A binder for this site on a bacterial mRNA interferase faced a mixed chemical problem. Strands carrying greasy side chains and positive charges lay beside loops rich in small polar residues and exposed backbone. Covering such a surface means shielding its nonpolar parts from water while finding partners for the polar groups buried along with them.

Target sequence: MVKKYCPMQGDIVLLDFNPIRGHEQAGYRPGVVISNNVFNEQTGMVMVCPITSNLKVYPTHYILEDTKKVSGSVLCEHIRSIDYEARNLKFVEKLSDNDLLSVIMLLNSCIEE

Starting nanobody: QVQLQESGGGLVQAGGSLRLSCAASGSISSINRLTWYRQAPGKQREWVATMINPDSPYYASSVEGRFTLSRDNAKNTVYLQMNSLKPEDTAVYYCNLDQNDDQYWGQGTQVTVSS

Predicted structure:
Amino acid sequence: MVKKYCPMQGDIVLLDFNPIRGHEQAGYRPGVVISNNVFNEQTGMVMVCPITSNLKVYPTHYILEDTKKVSGSVLCEHIRSIDYEARNLKFVEKLSDNDLLSVIMLLNSCIEE
Amino acid sequence: QVQLQESGGGLVQAGGSLRLSCAASGSISSINRLTWYRQAPGKQREWVATMINPDSPYYASSVEGRFTLSRDNAKNTVYLQMNSLKPEDTAVYYCNLDQNDDQYWGQGTQVTVSS
Repeated sequence: MVKKYCPMQGDIVLLDFNPIRGHEQAGYRPGVVISNNVFNEQTGMVMVCPITSNLKVYPTHYILEDTKKVSGSVLCEHIRSIDYEARNLKFVEKLSDNDLLSVIMLLNSCIEE
Repeated sequence: QVQLQESGGGLVQAGGSLRLSCAASGSISSINRLTWYRQAPGKQREWVATMINPDSPYYASSVEGRFTLSRDNAKNTVYLQMNSLKPEDTAVYYCNLDQNDDQYWGQGTQVTVSS
């Protein structure tokens, strides 16, 4: 019996963010699960922000501070809704409470008036 | 600028083993991901395994338990040890290095598993 991984808020996961077009466009890359656990389980979907290895300072990017495996910046403005049941997601690590709070606060600043 | 060289492909009987190498030269960032993909004739390229630098390996379900990533830091080389090979593992295997929003590709190495 094989159990499907159900992503939880604050998980860093590895997944394919782009459609594969030719040899140079395929890419599995990390992302942060933003959507809450109830949403994820009930819908079979997750909202994910990709993590770039480029540490260029930008107002809507958050440079991760407390991670053990993935270094980089969370691209908050690139949040995407993804069907994780149809994807080959792999769990990497969980964000610290500090990093998760910071990412959520940055996202909220793009949404709330 | 980065250059990648794959090696270690070849012809092997089902149940056999091969070790692929991806050697990287040039300016290698400490923040990188090295990924093996494969593509069989008439099929889409598929993810095989990713090493998040320095030592965090992840595998596609179809190869987990049979394939193992490792690295030799002194040679800037990542290895893919492929055990219990099956005819469906037949493909051209490509390594990809992702650093600083740049992607670098090798030219590929052919793996053929005969039944």

Nothing here was measured: the structures were computed, and each mutation's effect was inferred from a model's assessment of the predicted interface. Residues are numbered sequentially along each chain, not by an antibody scheme. Each step mutated the incumbent, meaning the best design up to that point, and was compared with it.

## Step 1: I31N

With I31N in CDR1, the nanobody was predicted to bind about as tightly as before. The isoleucine had rested against target S53, L55 and S71, whereas the asparagine touched only S71. Giving up those contacts at no evident cost suggested that a greasy side chain was dispensable beside these largely polar loops. The starting design remained the incumbent.

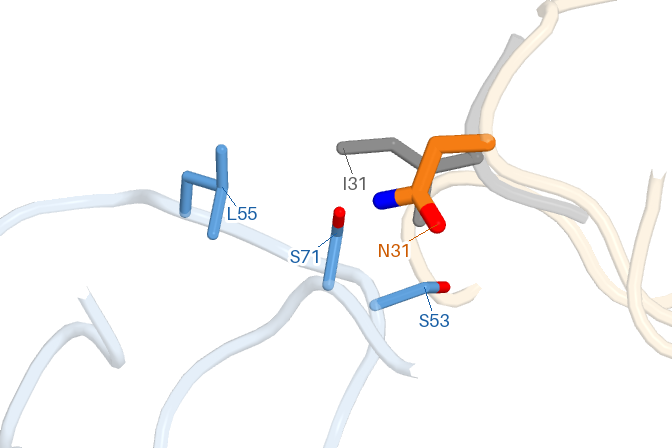
I31N beside target S53, L55 and S71, with the old side chain in gray, the new one in orange and target residues in blue. The close-ups each come from a single predicted structure, whose polar contacts are dashed; the text goes by what most predictions agree on, which may be fewer bonds.

## Step 2: I31N+I52T

The pair I31N+I52T was predicted to bind more weakly and was dropped. Binder I52, in CDR2, had lain against target V92, but the variant could not be placed reliably enough to read new contacts. Since I31N alone had been neutral, suspicion fell on the threonine, which is smaller and more polar than isoleucine and probably a poorer partner for valine.

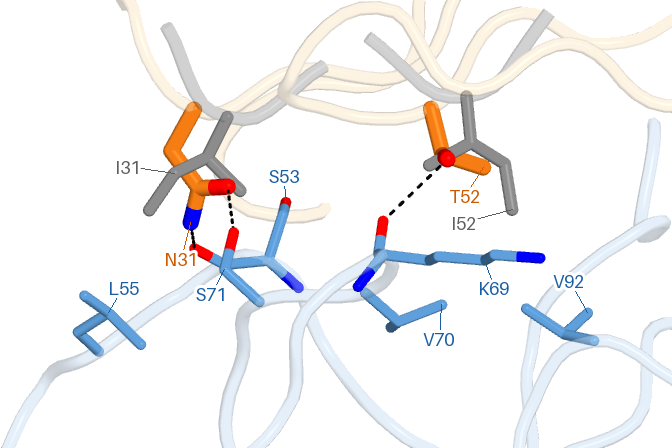
I31N+I52T with target S53, L55, K69, V70, S71 and V92.

## Step 3: S56R

Predicted binding became far weaker with S56R in CDR2. The serine had only grazed target K69, and the arginine variant had no dependable bound arrangement. A long, positive side chain next to a lysine could have brought both crowding and repulsion, so even a lightly engaged position was not free to take any residue. The serine stayed.

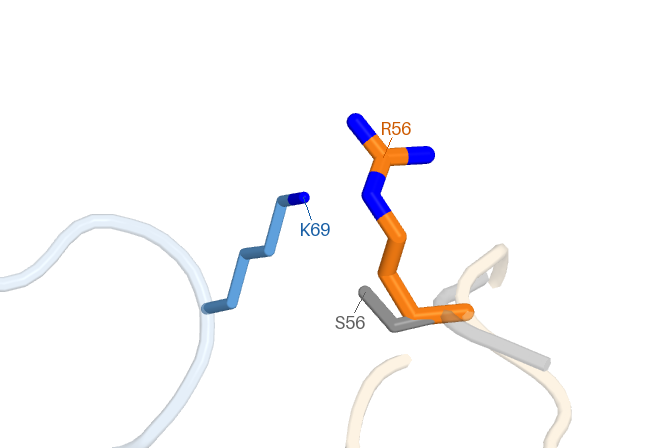
S56R near target K69.

## Step 4: D101K

D101K, in CDR3, was predicted to bind much more weakly than the incumbent. The aspartate had hydrogen bonded to target T52 and N54 and nestled against the latter. The model could not settle the variant on the target, but the chemistry suggested a cause: lysine reverses the charge, reaches farther and cannot accept hydrogen bonds as a carboxylate does. It was discarded.

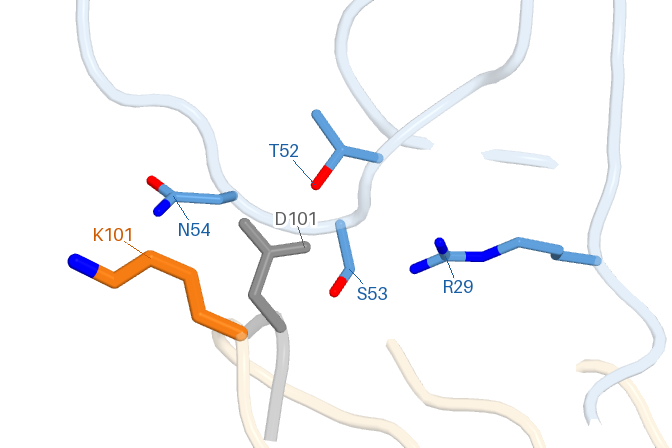
D101K, with the variant laid onto the earlier design's pose, near target R29, T52, S53 and N54.

## Step 5: T50R+Y58N

Together, the CDR2 mutations T50R+Y58N gave far weaker predicted binding and were not kept. Binder T50 had touched target L14, while binder Y58 had covered both L14 and V92. No trustworthy complex emerged for the variant. A bulky charge and a short amide both seemed poor covers for this nonpolar patch, though the step could not divide the blame between them.

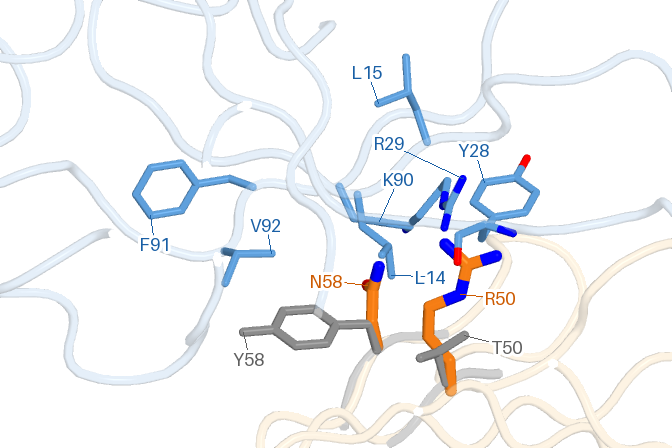
T50R+Y58N, with the variant laid onto the earlier design's pose, near target L14, Y28, R29, K90 and V92.

## Step 6: I31N+I52L

The combination I31N+I52L was predicted to bind more tightly and became the incumbent. Leucine kept the isoleucine's contact with target V92 and also reached P30. Binder N31 now hydrogen bonded to target S71 and the backbone of S53. Nearby, binder R33 gained contact with target S53 and a hydrogen bond to the S71 backbone, while framework W47 exchanged target N88 for L14.

Steps 1, 2 and 6 all carried N31 and differed only at position 52, where leucine did best and threonine worst. A nonpolar side chain branching farther from the backbone apparently fitted this patch better. Whether leucine needed N31 to deliver the gain was not tested.

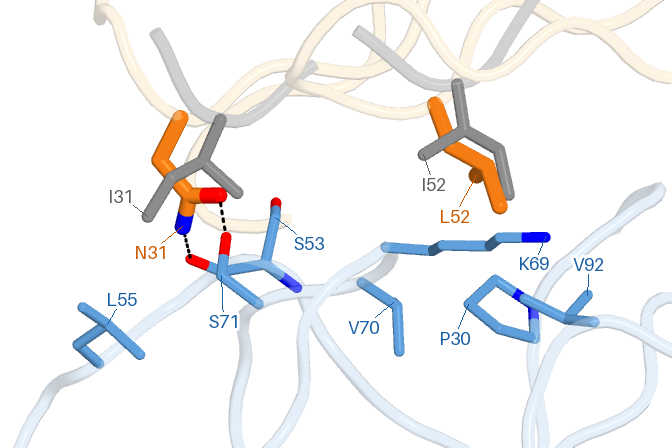
I31N+I52L with target P30, S53, L55, V70, S71 and V92.

## Step 7: D101F

The D101F variant was predicted to bind far more weakly, so the aspartate was retained. Phenylalanine has no side-chain group able to replace the hydrogen bonds to target T52 and N54, and the variant's placement was uncertain. With both a cation and an aromatic ring faring badly, this position appeared to need a compact hydrogen-bond acceptor.

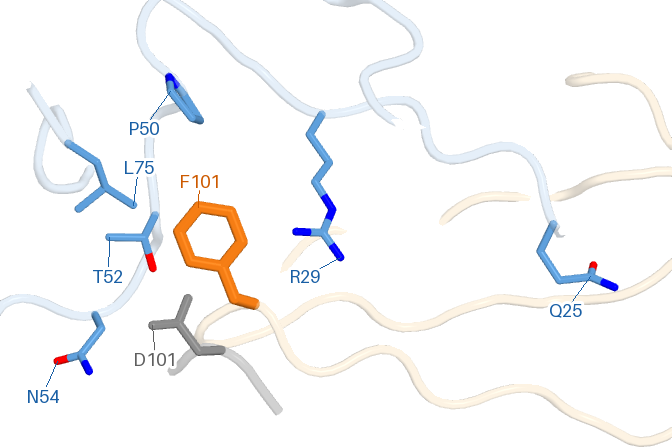
D101F among target Q25, R29, T52 and N54.

## Step 8: S56G+D98I

For S56G+D98I, the prediction was much weaker binding, and neither mutation went forward. Binder S56 had only brushed target K69, whereas D98 in CDR3 had formed a salt bridge with target R29. The variant gave no reliable structure to inspect. Losing the charge pair was the more obvious hazard, but glycine could also have loosened CDR2, and the two effects were not separated.

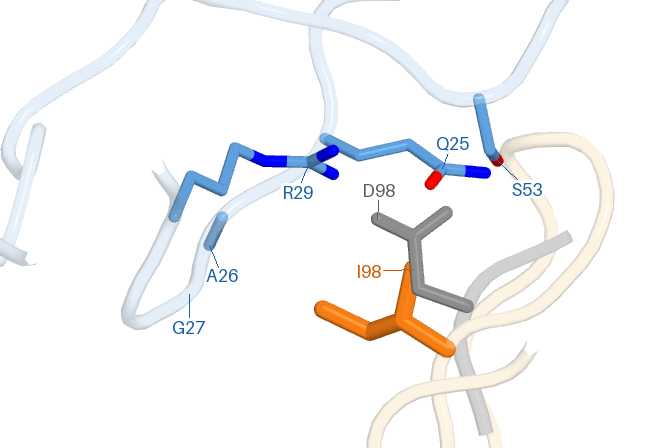
D98I near target Q25, A26, G27, R29 and S53.

## Step 9: N100V

N100V in CDR3 was predicted to bind more weakly and was set aside. The hydrogen bond from this residue's backbone to target S53 survived. Elsewhere, binder R33 lost a hydrogen bond to the backbone of target I51, and binder Y58 gained one to K69. The local contact did not explain the decline, which may have reflected a small shift in how the loops sat.

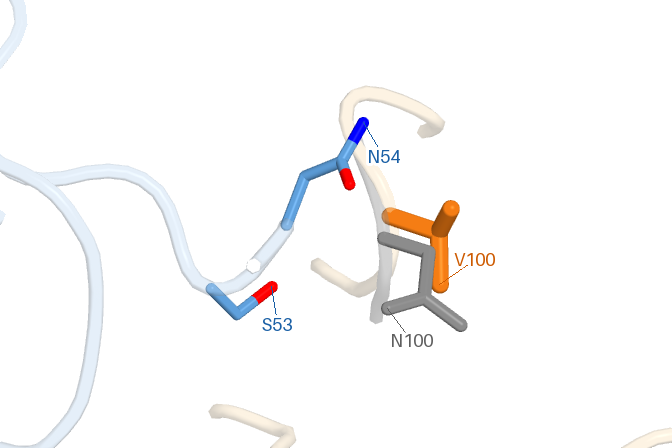
N100V beside target S53 and N54.

## Step 10: R33G+Y58G

Predicted binding was far weaker for R33G+Y58G, leaving the incumbent unchanged. Binder R33, in CDR1, had touched target P30 and S53 and hydrogen bonded to the backbones of I51 and S71, although it sat near the like charge of R29. Binder Y58 had covered target L14 and V92. The variant could not be docked with confidence. Removing two large side chains presumably hollowed out the interface, but neither loss could be weighed alone.

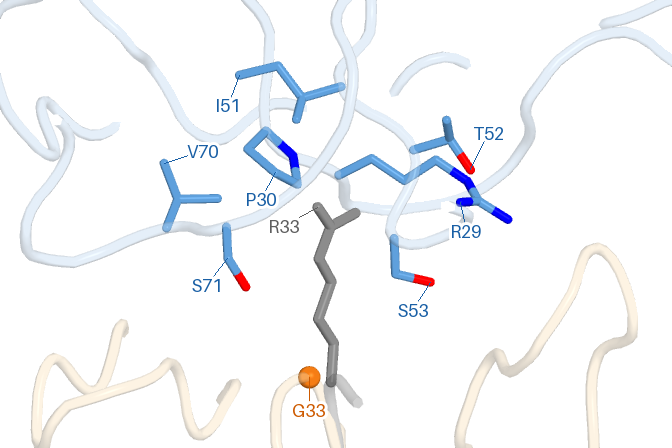
R33G, with the variant laid onto the earlier design's pose, near target R29, P30, I51, S53 and S71.

## Step 11: T50D

With T50D, the nanobody was predicted to bind much more weakly. The threonine had leaned on target L14, and the aspartate variant had no credible pose. Burying a carboxylate against leucine would strip away its water without supplying a partner, a plausible reason for the result. Threonine stayed in place.

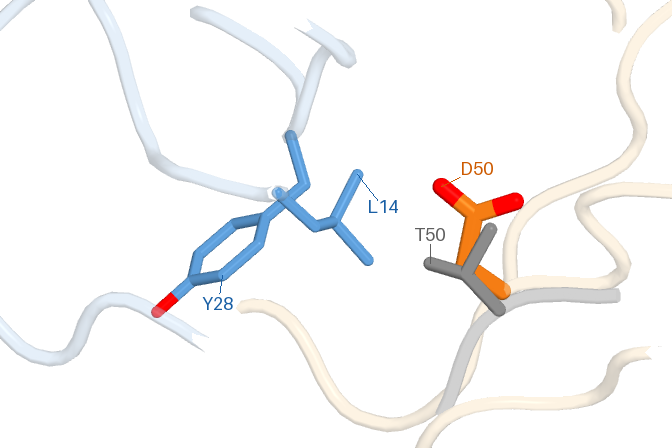
T50D near target L14 and Y28.

## Step 12: N100S

N100S left the design predicted to bind more weakly, and it was not adopted. Serine preserved the backbone hydrogen bond to target S53 and added contact with N54, while binder S56 settled against target K69. However, binder D101 lost its hydrogen bond to target N54, and R33 lost its bond to the S71 backbone. Valine and serine had each cost hydrogen bonds at other positions, hinting that asparagine helped to hold the surrounding network in place.

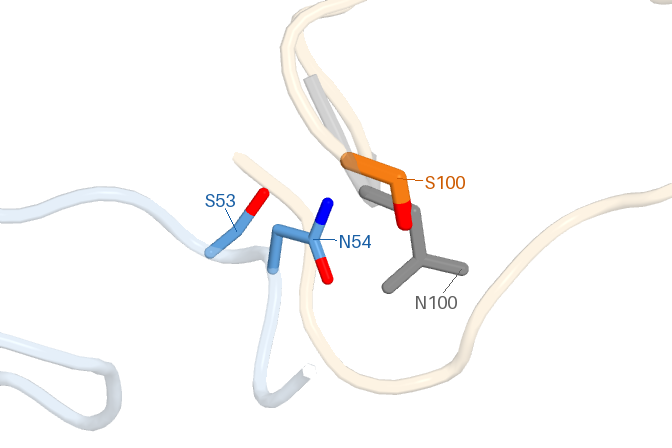
N100S beside target S53 and N54.

## Step 13: R33Y

R33Y was predicted to bind more tightly and took over as the incumbent. Tyrosine kept the arginine's contacts with target P30 and S53 and its hydrogen bond to the S71 backbone. It gave up the bond to the I51 backbone but added packing against T52 and V70. Binder N31 engaged target S71 more fully and binder L52 reached V70, although N100 lost its backbone bond to target S53.

The gain plausibly had two sources. A positive charge near target R29 had gone, and the replacement offered a broad ring for packing while still being able to hydrogen bond.

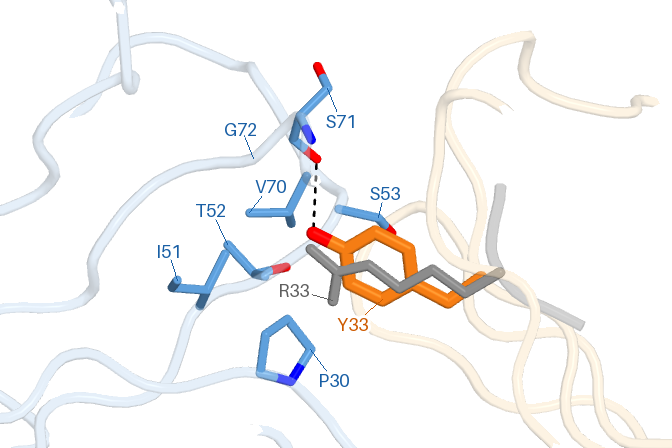
R33Y among target P30, I51, T52, S53, V70 and S71.

## Step 14: D98L

Far weaker binding was predicted for D98L, which was rejected. In the incumbent, the aspartate paired with target R29 and hydrogen bonded to S53. Leucine merely lay against R29, as binder Y33 now did too, and binder Q103 lost its hydrogen bond to the backbone of target A26. Nonpolar contact seemed a poor substitute for pairing the arginine's charge, which also suggested that D98I could have sufficed for the loss in step 8.

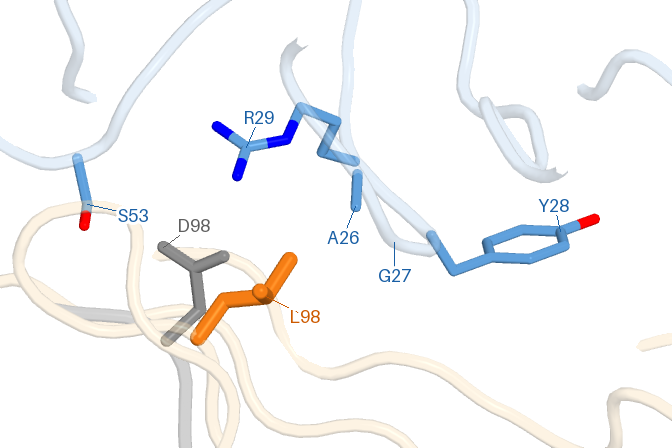
D98L with target A26, G27, Y28, R29 and S53.

## Step 15: Y59V

Y59V in CDR2 made no appreciable difference to predicted binding. Both residues hydrogen bonded to target K90 through their own backbone, so the ring apparently contributed little to the interface. With nothing gained, the incumbent kept its tyrosine.

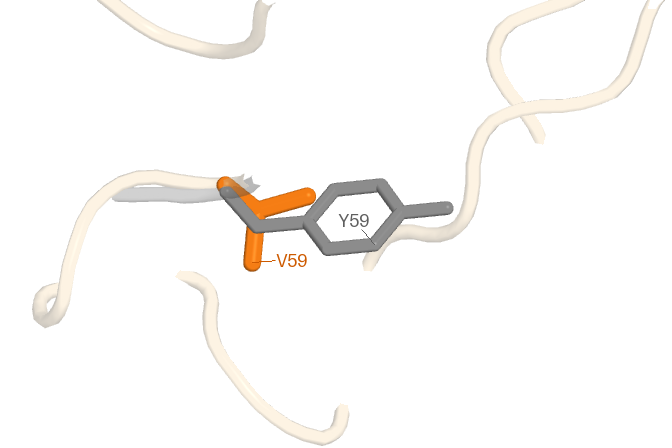
Y59V, with no target residue close enough to be drawn.

## Step 16: T50A

The T50A variant was predicted to bind far more weakly and was not carried forward. Alanine made no consistent contact with the target, and binder L52 picked up the contact with L14. Binder N31 lost its hydrogen bonds to target S71 and the S53 backbone, though it bonded to S53 through its own backbone and Y33 gained a bond to the T52 backbone. Because even a small, uncharged replacement did badly, threonine probably supplied a close fit against L14 that helped to position the other contacts.

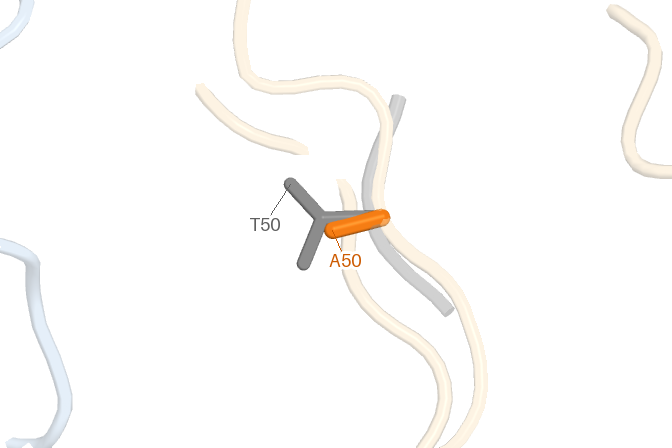
T50A, with the old binder laid onto the new pose and no target residue close enough to be drawn.

## The resulting design and what the target favored

The best design carried I31N+R33Y+I52L. It was predicted to bind far more tightly than the starting nanobody, and its modelled interface was confident.

Final sequence: QVQLQESGGGLVQAGGSLRLSCAASGSISSNNYLTWYRQAPGKQREWVATMLNPDSPYYASSVEGRFTLSRDNAKNTVYLQMNSLKPEDTAVYYCNLDQNDDQYWGQGTQVTVSS

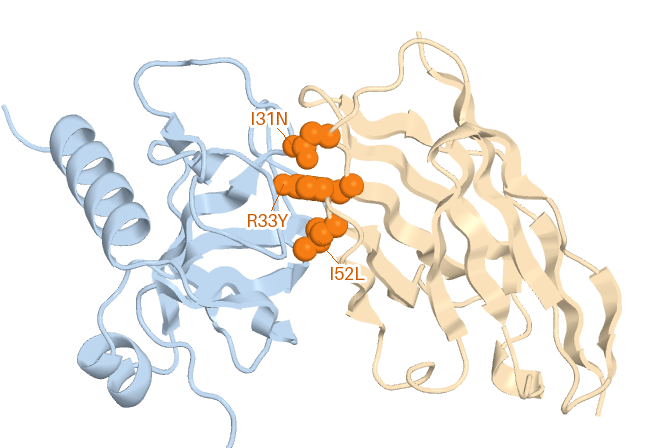
The whole final complex, with the target in pale blue, the binder in pale orange and the side chains that differ from the start as orange spheres.

The predictions favored a closely fitted cover over target L14, P30, V70 and V92. On the binder, that meant threonine at 50, leucine at 52 and tyrosine at 33, whose ring packed well without setting a positive charge near target R29. Binder W47 and Y58 completed the cover, although W47 was never mutated and Y58 never mutated alone.

Around that patch, the predictions favored matched polar partners: binder D98 for target R29, and D101 for T52 and N54. Asparagine was preferred at binder position 100, while at 31 it bonded to target S53 and S71 but gave no gain alone. Target K90 was met by a salt bridge from binder E64, which went untested, and by the backbone of position 59, where either side chain served.

The changes to avoid, by these predictions, were replacing either CDR3 aspartate with a greasy residue, putting a positive charge at 56 or 101, making 52 smaller and more polar, and charging or shrinking position 50.